# Mutating a nanobody against bacterial single-stranded DNA-binding protein

The target is a bacterial single-stranded DNA-binding protein: MRTVNKVILIGNITRDPAIKTTENGKKVALFTIATNRYYKTAEGEQKSESEFTNCVAWGNLAERCEQFLTKGKLVYAEGRLKTRIIDKED

The starting binder is a nanobody, numbered sequentially along its chain: QVQLVESGGGLVQAGGSLRLSCGASGTSSFLYRMGWYRQASGKQRELVASINAFDNIKYADSVKGRFTISRDNAKNTVYLQMNSLKPEDTAVYYCKALFLSEDSSYAYWGQGTQVTVSS

This is the structural model for those sequences.
């Protein structure tokens, strides 16, 4: 059976990524991407809405995050949801 | 295998303070979330506080303002500072840890540490 679990985000990093190393030396990078949605109300008022998505990167991608990402950078991210464990419990 | 070591429980007078700690060891997986649950005699186990790797924190309403969860990433250790303790806080306190590997997640529980608050 084929299914799809794909997330694509373009947004700004909310703070410098946190970098961790597991006991076997694999790097993990943690960062949060802010995305914005803009809309008008029925009365014509301009409104915005922010969504914050927690992201985890592993291995070589984590090393690149460590090297190149800082607070405020605009990033393109592709990944998958792990809603059962991560997103629901946070 | 994963080992969760709880400490800091004991007997304390109402109004007093205790600090629980829970250290995690024995895995190459990434420690994503730790939390404290408690179970009073004859009651269901309830969440007290949790903190994840993004520093998102949750508290039970009954402890908000009195308890503080924090972590020390260098030691894979989480702390629960319990202030202004009440007899209602008497329970066995359990540490729970959620670990991630690249493709999976795993949850583990500690053995529990007794906290008794007397008047």
């Amino acid at each position: 059976m084929r299914t799809v679990n794909k997330v694509i985000l373009i947004g700004n990093i909310t703070r410098d990524p946190a970098i961790k190393t597991t006991e076997n030396g694999k790097k993990v990078a943690l960062f949060t991407i802010a995305t914005n949605r803009y809309y008008k109300t029925a009365e014509g008022e301009q409104k915005s809405e922010s969504e914050f998505t927690n992201c985890v990167a592993w291995g070589n991608l984590a090393e690149r995050c460590e090297q190149f990402l800082t607070k405020g950078k605009l990033v393109y991210a592709e990944g998958r949801l792990k809603t059962r464990i991560i997103d629901k419990e946070d | 295998q994963v080992q969760l070591v709880e400490s800091g429980g004991g007997l304390v007078q109402a109004g007093g303070s205790l600090r629980l700690s829970c250290g995690a060891s024995g895995t190459s997986s990434f420690l994503y979330r730790m939390g404290w649950y408690r179970q009073a005699s004859g009651k269901q186990r309830e969440l007290v506080a949790s903190i994840n790797a993004f520093d998102n924190i949750k508290y039970a309403d009954s402890v908000k303002g009195r308890f503080t969860i924090s972590r020390d990433n260098a030691k894979n250790t989480v702390y629960l500072q319990m202030n202004s303790l009440k007899p209602e806080d008497t329970a066995v306190y359990y540490c729970k840890a959620l670990f991630l590997s690249e493709d999976s997640s795993y949850a583990y529980w500690g053995q529990g540490t007794q906290v008794t608050v007397s008047s």

All structures and effects here come from comparing predicted interfaces, not from measurement.

## Gly26 to His, Phe30 to Met, Leu98 to Tyr

Q: The binder's Phe30, in CDR1, rests on target Lys20, Val28, Leu30 and Trp58; Gly26 and Leu98 make no steady contact. Where does this mutant land relative to the reference, the best design so far?

A: On par in the prediction, so the starting design remains the reference. Met30 keeps only target Val28 and Leu30, while Tyr98 reaches Ile85 and Ile86 and His26 grazes Glu23. Gains and losses may cancel.

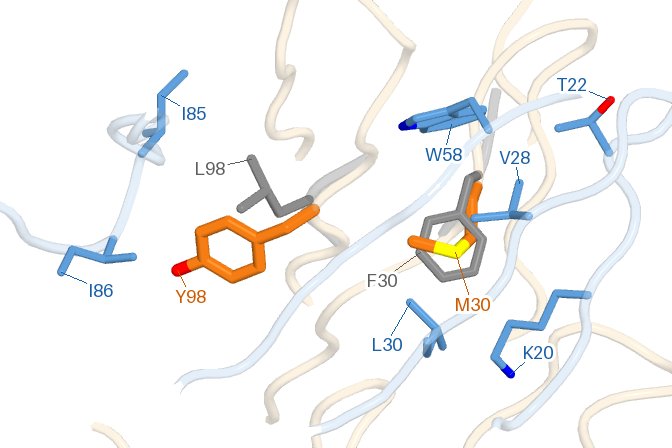
Phe30 to Met and Leu98 to Tyr near target Val28, Leu30, Trp58 and Ile86, with old side chains gray, new ones orange and target residues blue. Here and below, any dashes link polar atoms that lie close in one sampled model; the description keeps to bonds found in a majority of the models.

## Thr27 to Gly, Phe54 to Val, Asp55 to Ser

Q: In CDR2, Phe54 covers target Leu30, Phe31, Asn54, Cys55 and Val56, and Asp55 pairs with target Arg15. Thr27 grazes target Glu23. True or false: this mutant's predicted binding falls below the reference's.

A: True, and it has no reliable modelled position. Shrinking the ring and removing a salt bridge could each be responsible.

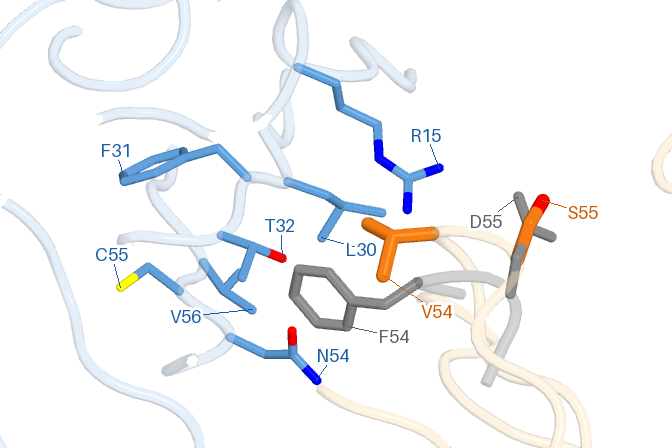
Phe54 to Val and Asp55 to Ser near target Arg15, Leu30 and Val56.

## Tyr32 to Asn, Phe54 to Ile, Ser105 to Asp

Q: Of these binder residues, only Phe54 has steady contacts, on the target strands around Leu30 and Val56. Were the binder to carry these mutations, how would it fare?

A: Likely worse than the reference, with no convincing placement. Isoleucine is hydrophobic, but its branched shape may substitute poorly for a flat ring.

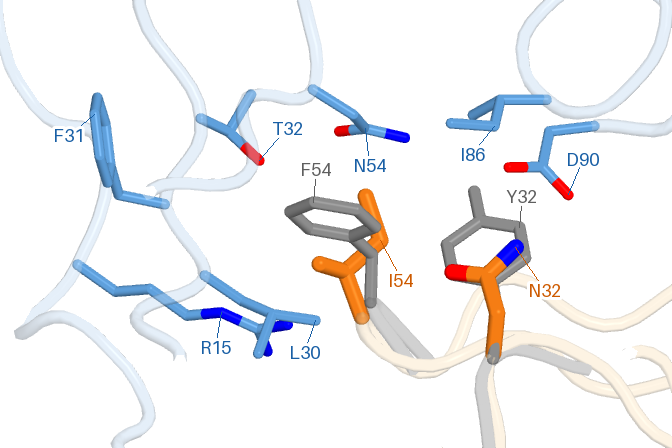
Phe54 to Ile and Tyr32 to Asn, overlaid on the reference pose, near target Leu30, Phe31 and Ile86.

## Ser28 to Arg, Phe54 to Val

Q: The binder's Ser28 lies against target Asn24, and Phe54 against the strand patch. Where does this mutant land?

A: Below the reference in the prediction, with an uncertain pose. Valine at 54 now appears in two weaker mutants with different companions, which casts suspicion on it.

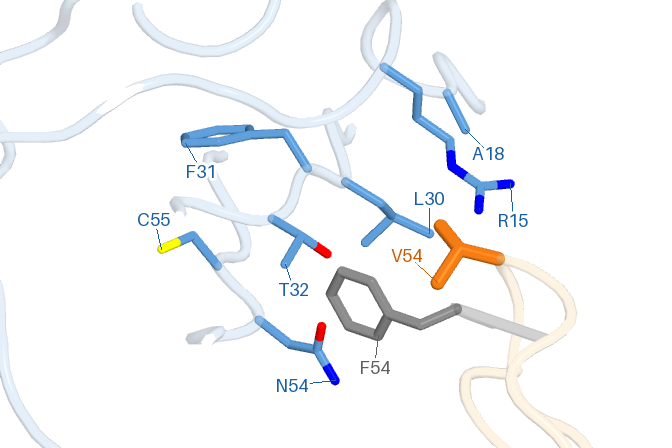
Phe54 to Val near target Leu30, Phe31 and Cys55.

## Gly26 to Lys, Phe54 to Tyr, Glu102 to Ala

Q: In CDR3, Glu102 pairs with target Lys26, packs against Trp58 and hydrogen-bonds through its backbone to Arg80. Phe54 covers its patch, and Gly26 is free. True or false: this mutant is predicted to bind less well.

A: True, and its placement is unresolved. Tyrosine keeps the ring but adds a polar hydroxyl, while alanine cannot form a salt bridge; either could hurt.

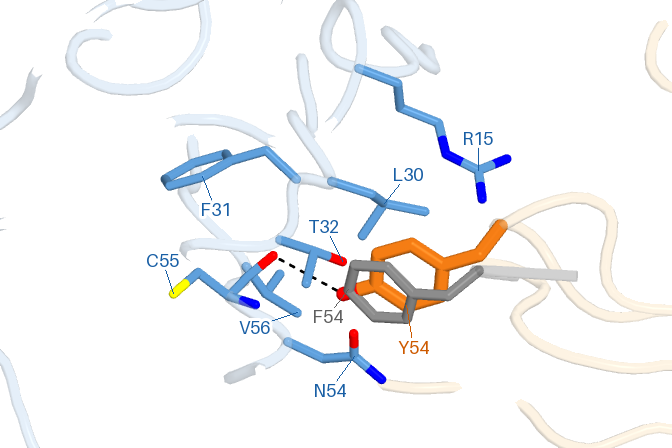
Phe54 to Tyr near target Leu30, Asn54 and Cys55.

## Gly26 to Leu, Ser101 to Asp, Ser105 to Ile

Q: The binder's Ser101 brushes target Trp58 and Lys82; Gly26 and Ser105 have no steady partner. With these mutations, how would the binder fare?

A: Likely on par, so the reference stays. The pose shifts: Ile105 lies along target Lys82, Thr83 and Ile85 and makes a backbone hydrogen bond with Ile86. Asp101's backbone bonds to target Lys82, and Leu26 grazes Glu23. These added contacts bring no clear predicted gain.

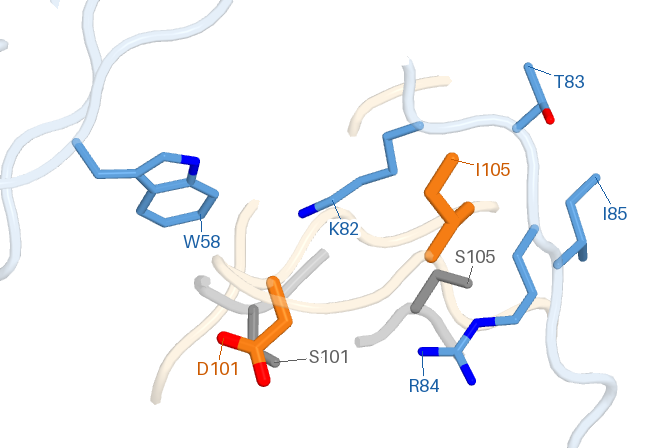
Ser105 to Ile and Ser101 to Asp near target Lys82, Thr83 and Ile85.

## Phe30 to Met, Asn52 to His, Asp55 to Gln

Q: The binder's Phe30 sits in the target's Val28, Leu30 and Trp58 cluster, Asp55 pairs with target Arg15, and Asn52 has no steady contact. Where does this mutant land?

A: Below the reference in the prediction, without a trustworthy pose. Met30 was tolerated in other company, so the CDR2 mutations, including the lost negative charge, are likelier causes.

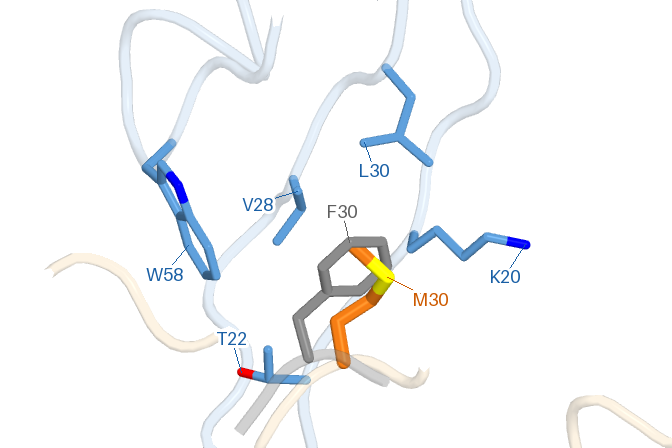
Phe30 to Met near target Val28, Leu30 and Trp58.

## Phe30 to Asn, Arg33 to Lys, Asp103 to Glu

Q: Beyond Phe30's hydrophobic contacts, the binder's Arg33 pairs with target Asp90, and Asp103 with target Arg80. True or false: predicted binding drops with these mutations.

A: True, and no dependable pose emerges. Both charges survive, though with altered reach, so polar asparagine in a hydrophobic cluster is the chief suspect.

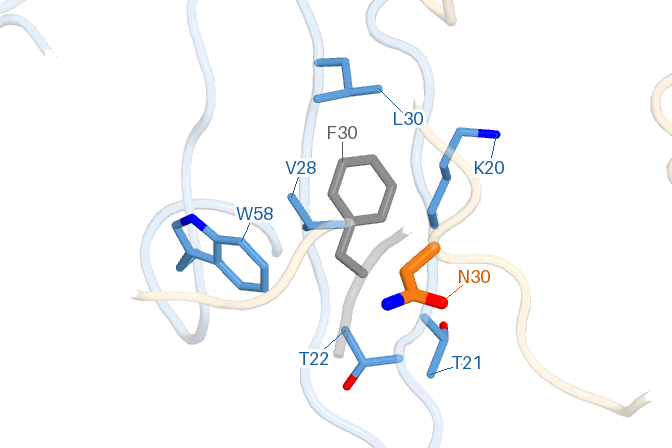
Phe30 to Asn near target Val28, Leu30 and Trp58.

## Asn52 to Tyr, Ala53 to Ser, Leu100 to Tyr

Q: The binder's Leu100 rests on target Trp58, Ala53 grazes target Leu30, and Asn52 has no steady partner. How would this mutant fare?

A: Likely far worse than the reference. Two added rings might crowd the interface, but without a settled pose the contacts cannot explain the drop.

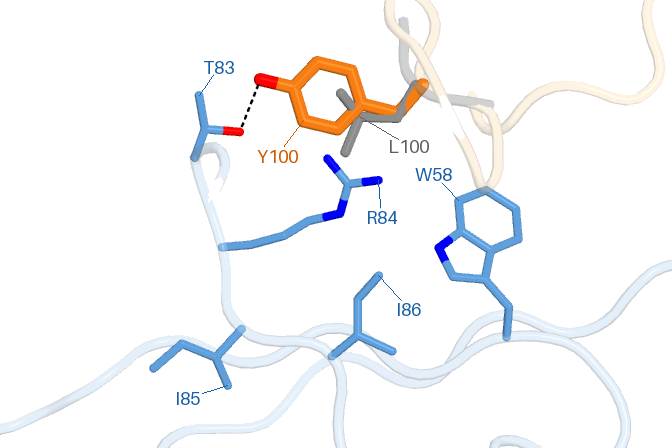
Leu100 to Tyr near target Trp58 and Arg84.

## Arg33 to Tyr, Leu100 to Glu, Ser101 to Tyr

Q: The binder's Arg33 pairs with target Asp90, Leu100 rests on target Trp58, and Ser101 brushes Trp58 and Lys82. Where does this mutant land?

A: Above the reference in the prediction, and it becomes the new reference. Glu100 forms salt bridges with target Lys82 and Arg84, Tyr101 takes over the packing against Trp58, and Tyr33 meets Ile86. The binder's framework Tyr37 also bonds to target Asp87. An acid facing two basic residues, with a ring covering the tryptophan, plausibly suits this surface, though no mutation is isolated.

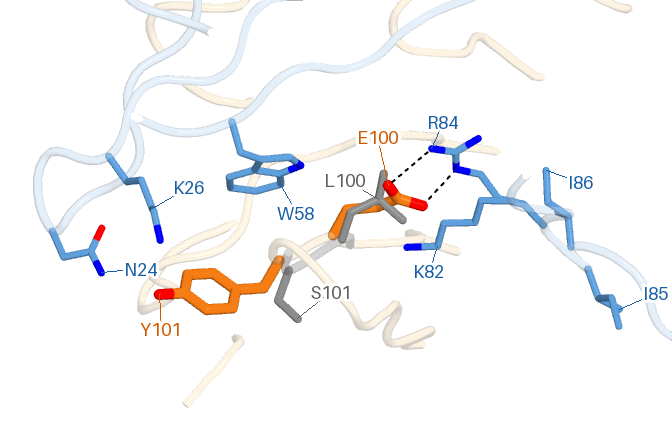
Leu100 to Glu and Ser101 to Tyr near target Trp58, Lys82 and Arg84.

## Gly26 to Pro, Ser28 to Asn, Ala107 to Arg

Q: The binder's Gly26 and Ser28 only skim the target's Thr22 to Asn24 stretch, and Ala107 has no steady contact. True or false: this mutant is predicted to trail the new reference.

A: False; its predicted binding is far better, and all three mutations carry forward. Pro26 packs against target Glu23, and Asn28 bonds to the backbone of target Asn24. Arg107 bonds to the backbone of target Ile85 and lies against Lys88 despite their like charges. Proline may stiffen CDR1 while the longer side chains reach backbone partners.

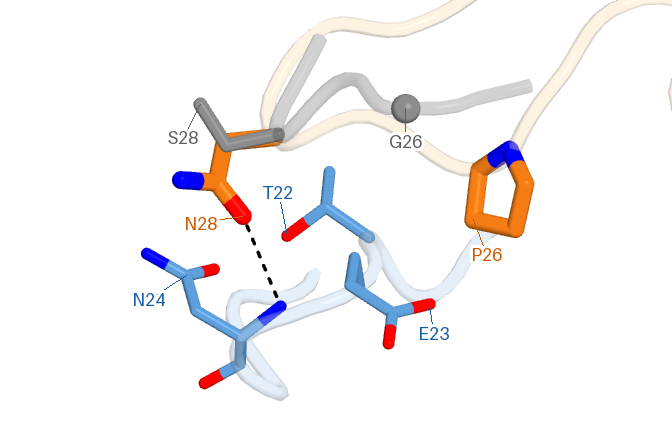
Ser28 to Asn and Gly26 to Pro near target Thr22, Glu23 and Asn24.

## Phe54 to Leu, Lys96 to Leu, Ser105 to Tyr

Q: The binder's Lys96 pairs with target Asp87 and bonds to the backbone of Ile86. Phe54 covers its patch, and Ser105 grazes target Lys82. How would this mutant fare?

A: Likely far worse than the reference, with no credible placement. Leucine offers neither Lys96's polar bonds nor Phe54's flat face, so two anchors may go at once.

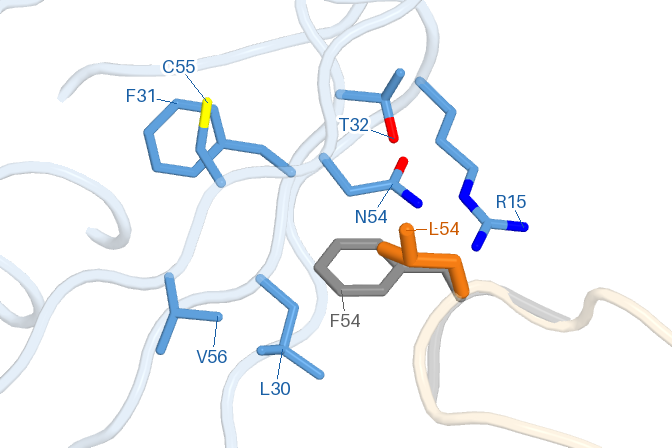
Phe54 to Leu, overlaid on the reference pose, near target Leu30, Phe31 and Val56.

## Phe99 to Trp, Ser104 to Arg

Q: In CDR3, Phe99 has no steady contact and Ser104 grazes target Lys82. Where does this mutant land?

A: Far above the reference in the prediction, and it takes over that role. Trp99 hydrogen-bonds to target Glu23, which phenylalanine cannot do, while Arg104 finds no steady partner. CDR1 rearranges: Ser29 bonds to target Glu23, Thr27's backbone bonds to Lys20 and Asn28 rests on Thr22, replacing several earlier contacts. Better engagement of Glu23 may explain the gain, although Arg104 could contribute indirectly.

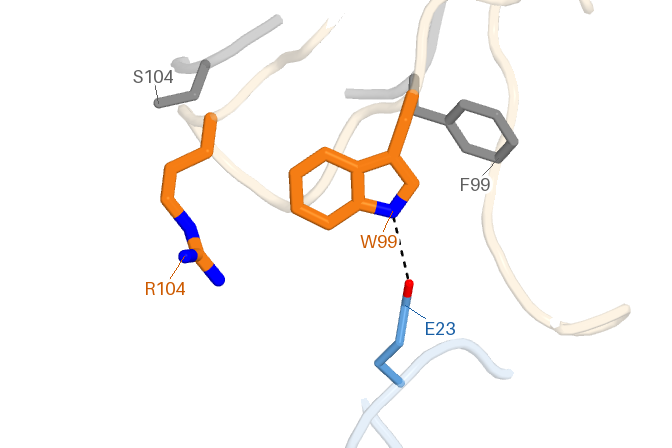
Phe99 to Trp and Ser104 to Arg, with target Glu23.

## Asn28 to Ala, Glu100 to Leu, Arg107 to Ala

Q: The binder's Asn28 rests on target Thr22, Glu100 pairs with target Lys82 and Arg84, and Arg107 bonds to the backbone of target Ile85 and Ile86. True or false: this mutant is predicted to bind less well.

A: True, by a wide margin. Leu100 still touches target Arg84 but forms no salt bridges, Ala107 loses contact, and Ala28 only skims the target. Removing so many polar links probably accounts for the fall.

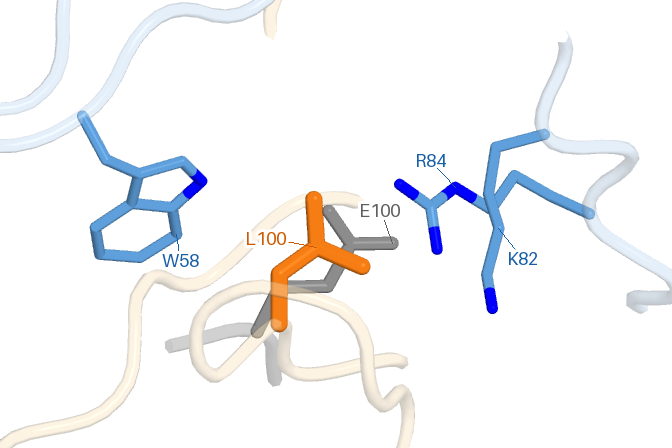
Glu100 to Leu near target Trp58, Lys82 and Arg84.

## Ser29 to Arg, Tyr32 to Arg, Trp99 to Tyr

Q: The binder's Ser29 and Trp99 both bond to target Glu23, and Tyr32 packs against target Arg84. How would this mutant fare?

A: Likely far worse than the reference. Arg29 gains a salt bridge with target Glu23 and Tyr99 keeps a hydrogen bond there, but Arg32 puts a positive charge beside target Arg84. That repulsion, along with Asp103's lost salt bridge to target Arg80, may outweigh the new pairing.

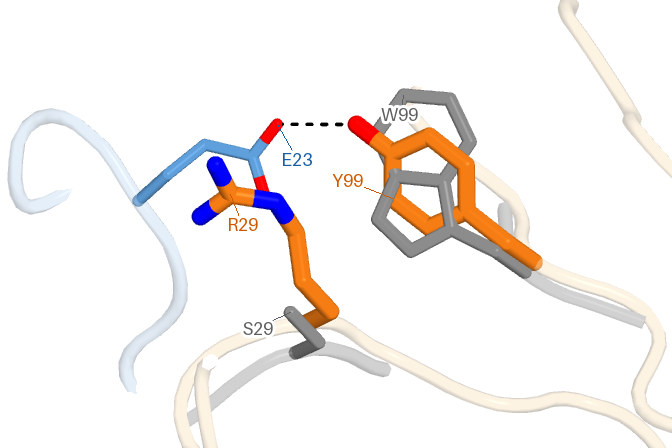
Ser29 to Arg and Trp99 to Tyr, with target Glu23.

## Asn28 to Gly, Ser29 to Ala, Glu100 to Leu

Q: The binder's Asn28 touches target Thr22, Ser29 bonds to target Glu23, and Glu100 pairs with target Lys82 and Arg84. Where does this mutant land?

A: Far below the reference in the prediction. Gly28 and Ala29 make only glancing contact, and Trp99 and Tyr101 also lose their bonds to target Glu23. Leu100 packs against target Trp58 and Arg84, but this seems a poor trade for two salt bridges.

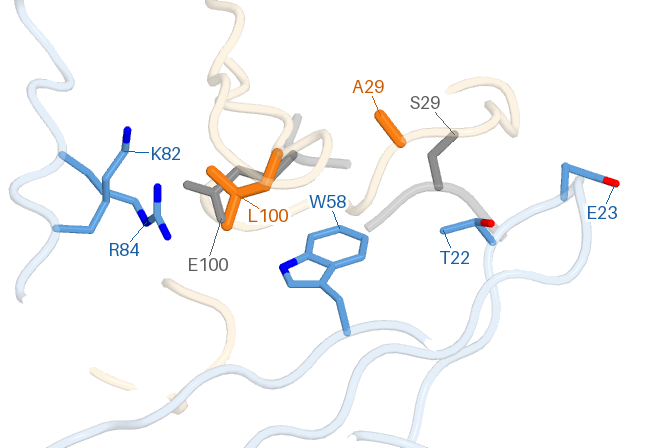
Glu100 to Leu and Ser29 to Ala near target Glu23, Lys82 and Arg84.

## Thr27 to Val, Tyr33 to Phe, Phe54 to Tyr

Q: The binder's Thr27 bonds through its backbone to target Lys20, Tyr33 rests on target Ile86, and Phe54 covers its patch. True or false: these mutations lower predicted binding.

A: True, and greatly. Phe33 keeps target Ile86, but Val27 loses Lys20 and neighboring contacts loosen. Tyr54 bonds to the backbone of target Cys55 yet no longer packs against Phe31 or Val56, suggesting that the hydroxyl unseats the ring.

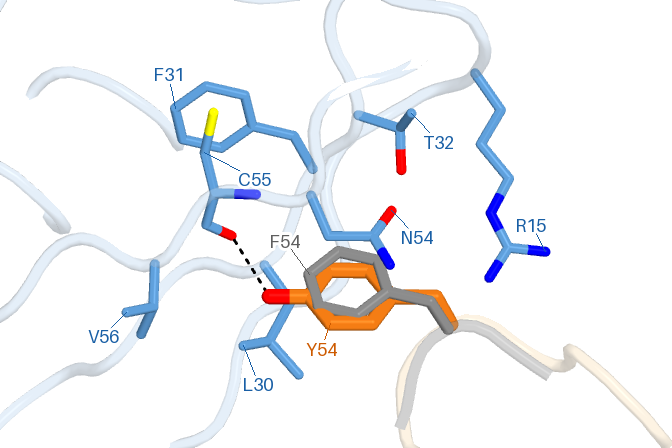
Phe54 to Tyr near target Phe31, Cys55 and Val56.

## Phe30 to Trp, Phe54 to Asn, Asp103 to Trp

Q: The binder's Phe30 and Phe54 flank target Leu30, and Asp103 pairs with target Arg80. How would this mutant fare?

A: Likely far worse than the reference, with no reliable pose. One ring grows, another gives way to a small polar group and a charge disappears; any of these could be costly.

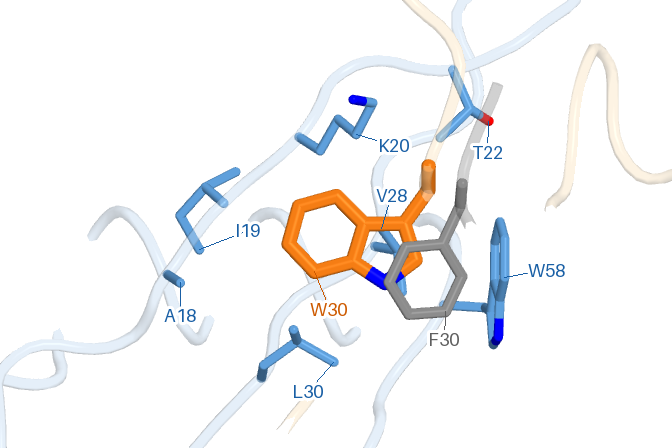
Phe30 to Trp, overlaid on the reference pose, near target Val28, Leu30 and Trp58.

## The final design

The best design, predicted to bind far better than the start through a confidently modelled interface, carries Gly26 to Pro, Ser28 to Asn, Arg33 to Tyr, Phe99 to Trp, Leu100 to Glu, Ser101 to Tyr, Ser104 to Arg and Ala107 to Arg.

Its sequence is: QVQLVESGGGLVQAGGSLRLSCGASPTNSFLYYMGWYRQASGKQRELVASINAFDNIKYADSVKGRFTISRDNAKNTVYLQMNSLKPEDTAVYYCKALWEYEDRSYRYWGQGTQVTVSS

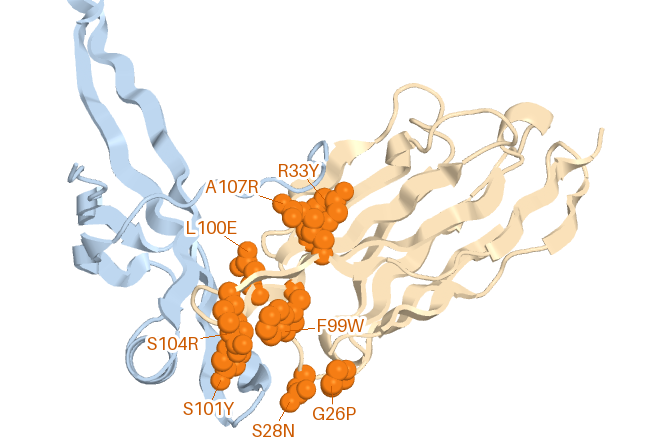
The final complex, with the target pale blue, the binder pale orange and the mutated side chains as orange spheres.

## What this target wants from a binder

The predictions favor hydrophobic cover for the target strands around Leu30, Val56 and Trp58, supplied by the binder's Phe54, Phe30 and Tyr101. Every mutant replacing Phe54 fares worse, though each carries other mutations too.

Around that core, they favor complementary charges: binder Glu100 facing target Lys82 and Arg84, Glu102 facing Lys26, Asp103 facing Arg80, and Lys96 facing Asp87. Hydrogen-bond donors at binder positions 29 and 99 suit target Glu23. Along the target's Arg84 to Lys88 loop, the binder's Tyr32 and Tyr33 provide packing while Arg107 reaches the backbone.

The predictions argue against swapping Phe54 even for a near relative, making binder position 30 polar, trading salt bridges for hydrophobic contact, or placing a positive charge at position 32 beside target Arg84.